# Side-chain changes in a nanobody against a bacterial helix-turn-helix protein

The surface covered by this nanobody belonged to a bacterial helix-turn-helix domain-containing protein. It spanned several helices and their adjoining loops, mixing leucines and aromatic rings with acidic and basic side chains.

Target sequence: MESQTAYKLLFTDYPDVVNVEQMCEMLGGICDKTAYRLLKSGKIKSFIVGRRYRIPKLNILEYLDLIEKSTA

Starting nanobody: EVQVVESGGGLVQPGGSLRLSCAASGFGPGDVIIVFGWYRQAPGNQHERVAIITAIGQTLYPDSVKGRFTISRDNAKNTGYLQMNSLKSEDTAVYYCATLSIDSDGHLTRYWGQGTQVTVSS

Here is the predicted structure of the unmutated complex.
Amino acid sequence: MESQTAYKLLFTDYPDVVNVEQMCEMLGGICDKTAYRLLKSGKIKSFIVGRRYRIPKLNILEYLDLIEKSTA
Amino acid sequence: EVQVVESGGGLVQPGGSLRLSCAASGFGPGDVIIVFGWYRQAPGNQHERVAIITAIGQTLYPDSVKGRFTISRDNAKNTGYLQMNSLKSEDTAVYYCATLSIDSDGHLTRYWGQGTQVTVSS
């Protein structure tokens, strides 16, 4: 219910998969060092293509507890 | 130490308005409040999320309050607000503010206030 609505309504100016700079903006201007700690620790799930992090927007919303988790 | 304190609750008649405030303090340098959220709980019920606002000003509301409640934030004051209009008896609950913050080490922490009572009764 709220997960589908949140994905449709939040961060609509951002693509479905974002880079680290875009993730920092979405999180209120956190610094790059903090962002990389989140990605390396797995707190925000991501994948690497060509040595660059690719972050699904849905994983950011899940991290922020803005969508219903698949395993409650 | 981080503190989150709600204020602005009270007794109002149906159709009335209240403005809740959520003062957040005690964050370290480099901490970011990513989300302010307002939640409510009536006796015997689970918590219901009634509004959130992100650090970049995006908002989300459930259908039960959409159009009647407006969340806002003042980042300079680390304060969130909930304007509640057209109040109904069903809105009677304890309202809780929660902040979701991240520190410079990447630790995400949710801090809750103590709650403020809102009673809508004729």
């Amino acid at each position: 219910m709220e997960s589908q609505t949140a994905y449709k309504l939040l961060f609509t100016d951002y693509p479905d998969v974002v880079n680290v700079e875009q993730m920092c903006e979405m999180l209120g201007g956190i610094c790059d060092k903090t962002a990389y700690r989140l990605l390396k620790s797995g707190k925000i799930k991501s994948f690497i293509v060509g040595r660059r992090y690719r972050i699904p927007k849905l994983n950011i919303l899940e991290y922020l507890d803005l969508i219903e988790k698949s395993t409650a | 130490e981080v503190q989150v304190v709600e204020s602005g609750g009270g007794l109002v008649q149906p159709g009335g308005s209240l403005r809740l405030s959520c003062a957040a303090s005690g964050f370290g340098p480099g901490d970011v409040i990513i989300v302010f959220g307002w939640y409510r709980q009536a006796p015997g019920n689970q918590h219901e999320r009634v509004a959130i606002i992100t650090a970049i000003g995006q908002t989300l509301y459930p259908d039960s309050v959409k159009g009647r409640f407006t969340i806002s934030r003042d980042n300079a004051k680390n304060t969130g607000y909930l304007q509640m209009n057209s109040l109904k008896s069903e809105d009677t609950a304890v309202y809780y503010c929660a902040t979701l913050s991240i520190d410079s080490d990447g630790h995400l922490t949710r801090y809750w206030g103590q709650g403020t009572q809102v009673t809508v009764s004729s």

All structures and binding outcomes described here were computed rather than measured. Residues are numbered sequentially along each chain, not by an antibody convention.

At the start, the binder's CDR1 loop lay against target L27, G28, I30 and L64, while CDR2 covered target A6, L10, F11 and L66. CDR3 reached target T34, R37, L38 and Y63 to D65, and the binder's framework R49 paired with target E2. Each mutant carried one change to the running best, initially the starting nanobody.

## T54F

The predicted call on T54F was no difference. In CDR2, threonine had rested against target F11, and phenylalanine reached L10 and L66 as well. However, binder R49 lost its hydrogen bonds to the target backbone at D65 and L66, and binder L60 left target A6. Gains and losses may have cancelled, and threonine was retained.

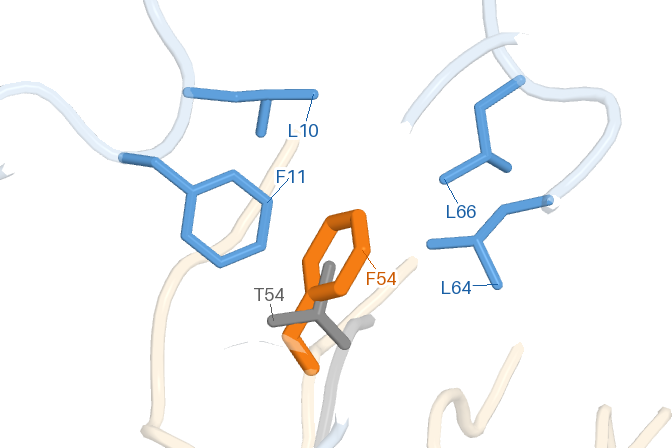
T54F beside target L10, F11, L64 and L66, with the old side chain gray, the new one orange and target residues blue. These views use one predicted model apiece and draw its polar contacts as dashes; the text follows the consensus of the predictions, so the two can differ.

## D105S

Our calculations indicated that D105S was roughly neutral toward complex formation. The CDR3 aspartate had formed a salt bridge with target R37, whereas serine only grazed R37 and K43. Binder R49 also lost its hydrogen bond to target L66. The salt bridge apparently added little, as often happens when water competes for the charges. Aspartate stayed.

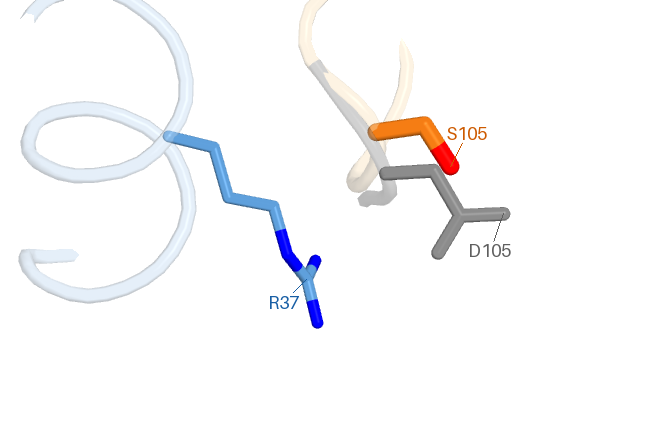
D105S beside target R37.

## L60F

With L60F, the binder was predicted to bind worse. The CDR2 leucine had contacted A6 on a target helix. Phenylalanine could not be placed reliably, so no contacts were available to explain the loss, and leucine was kept.

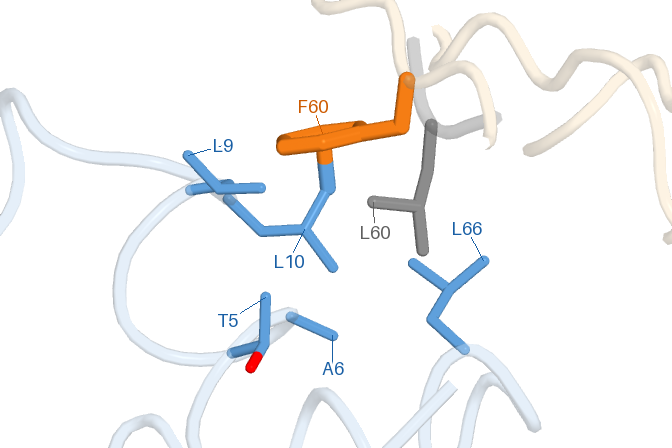
L60F with target T5, A6, L9, L10 and L66.

## H107A

The H107A mutant, set against the running best, was modelled as an equivalent binder. Histidine and alanine both merely brushed target K43, suggesting that this CDR3 side chain contributed little. The change was not carried forward.

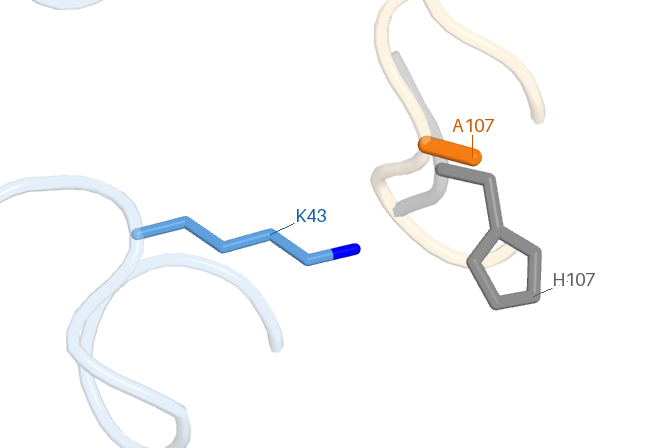
H107A near target K43.

## Q58Y

The computed effect of Q58Y was strongly favorable for binding. In CDR2, glutamine had lain against target L10 and F11 and hydrogen-bonded to the F11 backbone. Tyrosine preserved the packing and bonded instead to both the backbone and side chain of target D13.

A rigid ring tipped with a hydroxyl probably suited this spot, where nonpolar surface adjoined an acidic loop residue. Although binder R49 lost its hydrogen bond to target L66, the mutant became the running best.

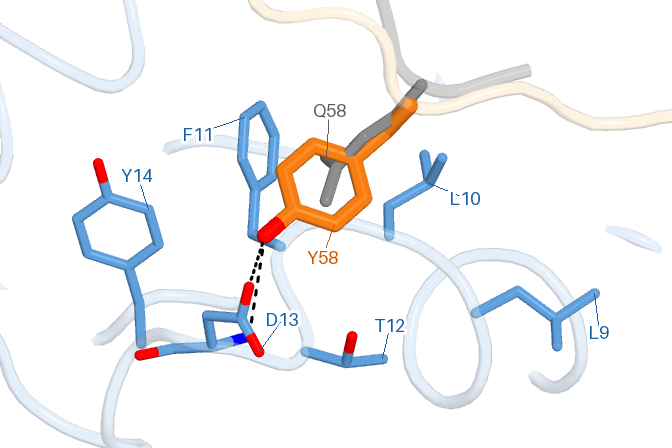
Q58Y along the target stretch from L9 to Y14.

## G106I

For G106I, the prediction was better binding. The CDR3 glycine had made a backbone hydrogen bond to target Y63, whereas isoleucine settled against target R37, L38 and K43. Arginine and lysine have hydrocarbon stems that, next to a leucine, can cradle a nonpolar group. This packing seemingly outweighed the loss of the glycine's bond and of another between the binder's S104 backbone and target T34. The change was carried forward.

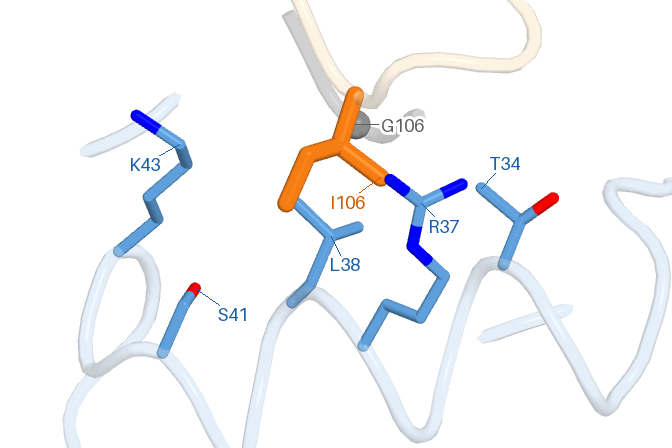
G106I among target T34, R37, L38, S41 and K43.

## L108V

Our calculations indicated that L108V strongly disfavored complex formation. Both side chains at this CDR3 position touched target Y63, so the contacts did not explain so large a loss. Valine, shorter and branched nearer the backbone, may have fitted the ring less well. Leucine remained.

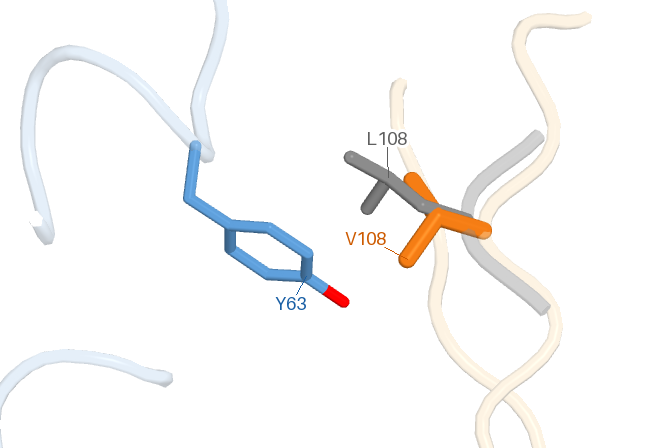
L108V against target Y63.

## Y58S

Once Y58S was made, the binder was expected to bind worse. Serine still touched target L10 and hydrogen-bonded to the F11 backbone, but gave up the packing against F11 and the bonds to D13. This supported the inference that tyrosine's ring and reach mattered, and tyrosine was kept.

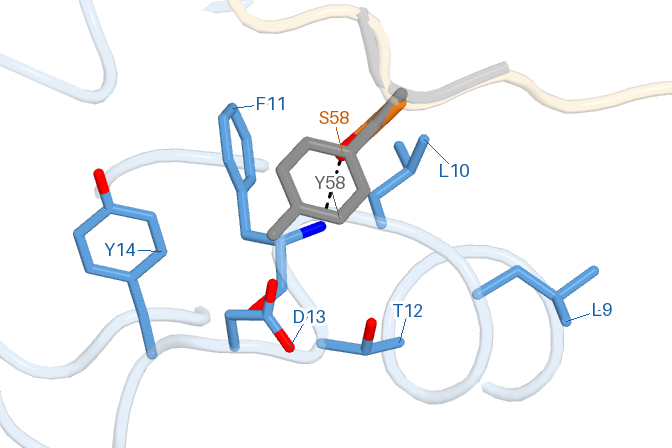
Y58S along target residues L9 to Y14.

## I34P

Compared with the running best, the I34P mutant was a stronger predicted binder. Proline, like isoleucine, contacted target L27 and L64 from CDR1, but the surrounding contacts shifted. Binder V35 gained target L64 and L66, binder I102 exchanged target L38 for L27, and binder V32 left target G28. A more compact residue may have let the loops sit closer against these leucines. Proline joined the running best.

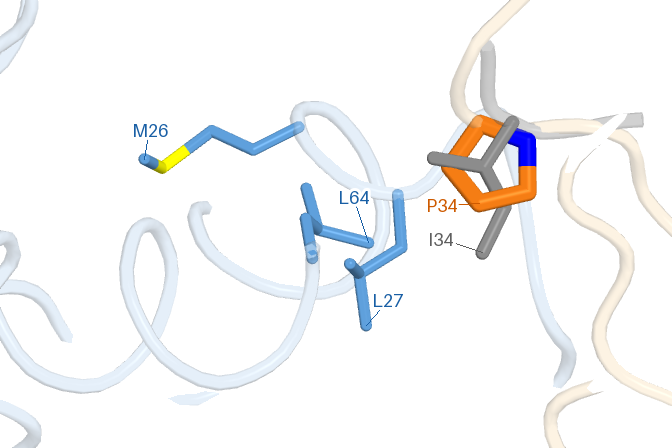
Binder change I34P with target M26, L27 and L64.

## S104E

The modelled effect of S104E was neutral. By this stage, this CDR3 residue hydrogen-bonded to target R37 through its backbone, and glutamate did the same. The added charge formed no salt bridge, and serine stayed.

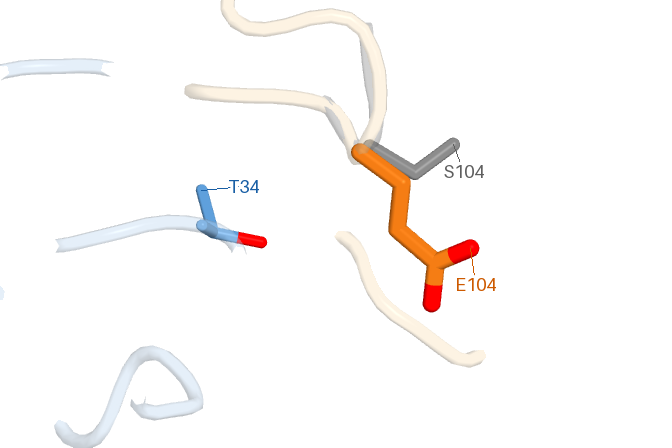
S104E near target T34.

## T59V

The computed verdict on T59V was no real difference. Either CDR2 side chain made only glancing contact with target L10, which probably explained the tolerance. Binder L60 picked up target M1 without evident benefit, and threonine was retained.

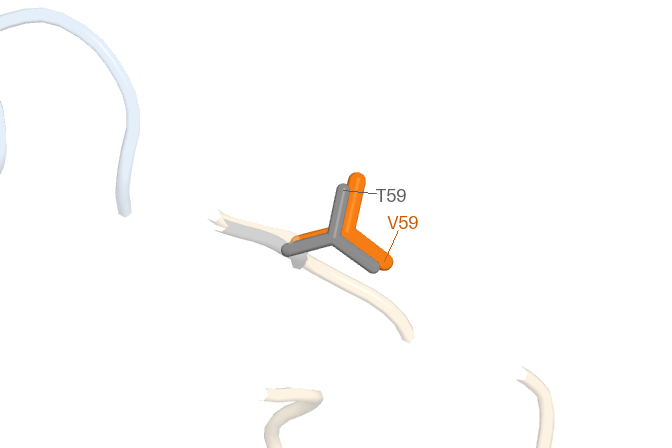
T59V, with no target residue close enough to be drawn.

## I56A

Calculation indicated that I56A disfavored complex formation. In the running best, this CDR2 isoleucine lay against the target's aromatic F11 and Y14, but alanine held no lasting contact. The methyl group was presumably too short to cover those rings. Renewed contact between binder V32 and target G28 did not compensate, and the change was dropped.

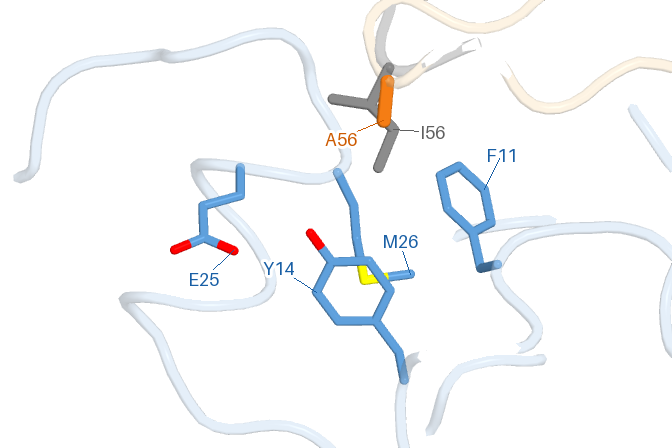
I56A with target F11, Y14, E25 and M26.

## I106F

With I106F in place, the binder was predicted to bind less well. Phenylalanine kept target R37, L38 and K43 and added T34, while binder L108 gained target L64. However, the binder's S104 backbone lost its hydrogen bond to target R37. The ring may have displaced the loop, so that more contact meant a poorer fit. Isoleucine stayed.

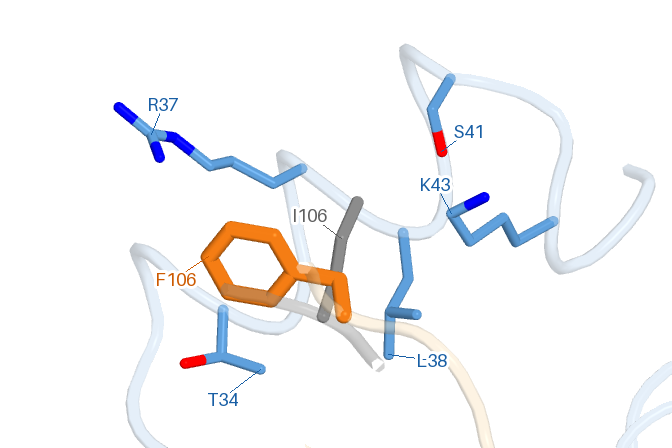
I106F among target T34, R37, L38, S41 and K43.

## P34A

The P34A mutant was computed to bind about as well as the running best. Alanine only skimmed target L27 and L64, where proline had packed. The earlier gain therefore probably owed more to removing isoleucine's bulk than to proline's ring. Proline was kept.

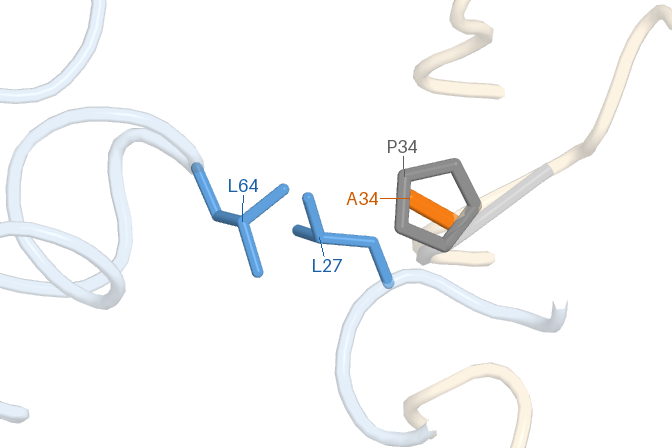
P34A beside target L27 and L64.

## I106Y

The predicted effect of I106Y was unfavorable. Tyrosine retained target R37 and L38, traded K43 for T34, and made a backbone hydrogen bond to target Y63. As with phenylalanine, the bond between binder S104 and target R37 disappeared, again suggesting that an aromatic ring was too bulky here. The running best was unchanged.

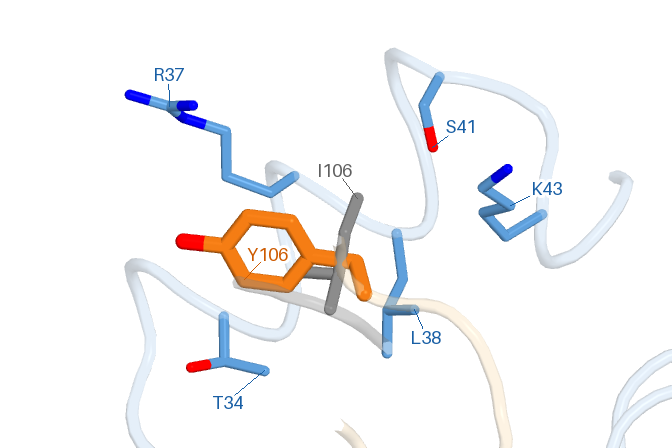
I106Y among target T34, R37, L38, S41 and K43.

## P34N

The call on P34N was weaker predicted binding. Asparagine touched target L64 and hydrogen-bonded to the L27 backbone. Binder I102 left target L27 and Y63 for L38, and binder V32 regained target G28, partly restoring the arrangement seen with isoleucine. The larger side chain, and the cost of stripping water from its amide, may have outweighed the new bond. Proline remained.

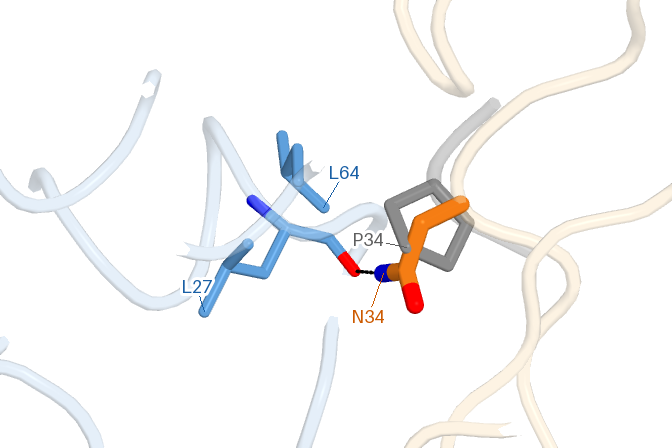
P34N beside target L27 and L64.

## I56W

Our calculations indicated that I56W heavily disfavored complex formation. Tryptophan kept target Y14 but abandoned F11 for M26 and L64. Binder T54 and Y58 also lost their packing against target F11, and Y58 lost its bond to the target's D13 backbone. The large indole seemingly disturbed much of CDR2, which would explain why it cost more than alanine had. Isoleucine was retained.

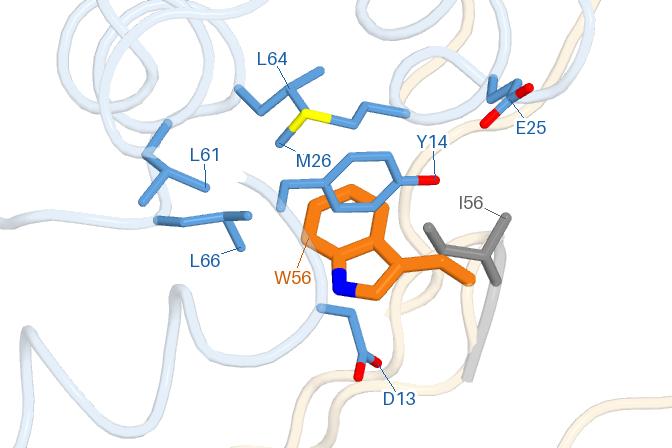
I56W with target D13, Y14, E25, M26, L61, L64 and L66.

## R110E

With R110E, the binder was expected to bind worse. The CDR3 arginine had formed a salt bridge with target D65, whereas glutamate found no stable partner. The reversal removed an attraction and probably added repulsion between carboxylates, so arginine stayed.

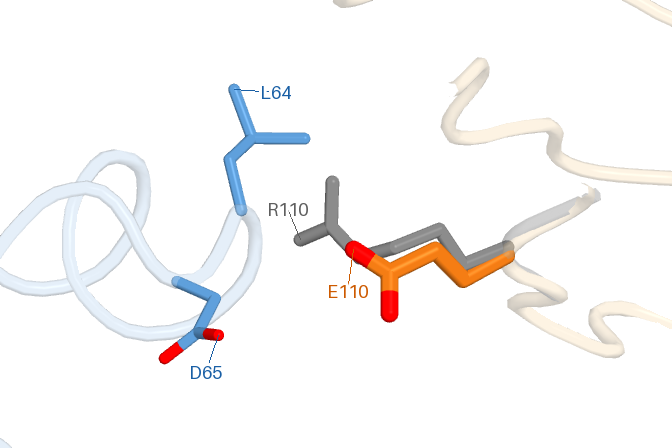
R110E near target L64 and D65.

## L60D

The L60D mutant, set against the running best, was a weaker binder in the model. Leucine had by now packed against target A6 and L9, but aspartate made only marginal contact with M1, L9 and L10. Binder R49 also lost its hydrogen bond to the target's D65 backbone. A carboxylate was probably ill suited to this nonpolar helix face, and the change was discarded.

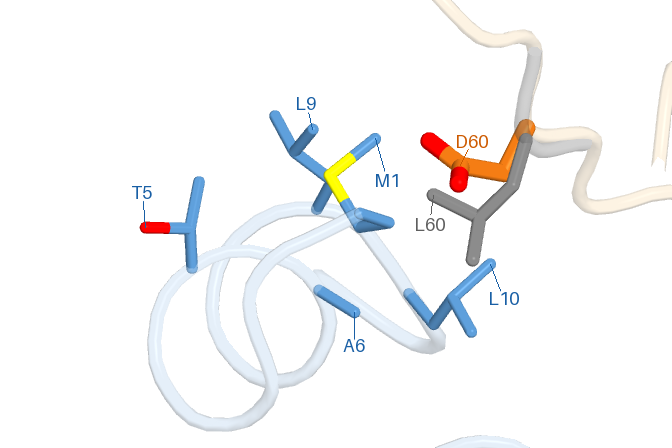
L60D with target M1, T5, A6, L9 and L10.

## The design carrying I34P, Q58Y and G106I

The best design of the series combined I34P, Q58Y and G106I. It was predicted to bind far better than the start, and its interface was modelled with confidence.

Final sequence: EVQVVESGGGLVQPGGSLRLSCAASGFGPGDVIPVFGWYRQAPGNQHERVAIITAIGYTLYPDSVKGRFTISRDNAKNTGYLQMNSLKSEDTAVYYCATLSIDSDIHLTRYWGQGTQVTVSS

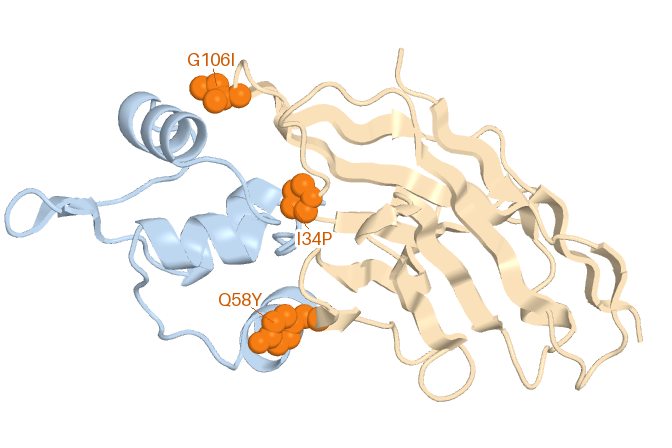
The whole final complex, with the target pale blue, the binder pale orange and side chains differing from the start as orange spheres.

## What this target wanted from a binder

In CDR2, the predictions favored tyrosine at binder position 58, spanning target L10, F11 and D13. They favored medium-sized aliphatic side chains at several other binder positions: isoleucine at 56 against target F11 and Y14, leucine at 60 against A6 and L9, isoleucine at 106 against R37, L38 and K43, and leucine at 108 against Y63. Binder position 34 did best with compact proline or alanine, and 110 did better with arginine than glutamate opposite target D65. The changes tried at binder positions 54, 59, 104, 105 and 107 made little difference.

The predictions argued against aromatic bulk at binder positions 56, 60 and 106, shorter side chains at 56, 58 and 108, isoleucine or asparagine at 34, and negative charge at 60 or 110. Overall, they favored side chains sized to their patch of the target over larger ones that gained contacts at their neighbors' expense.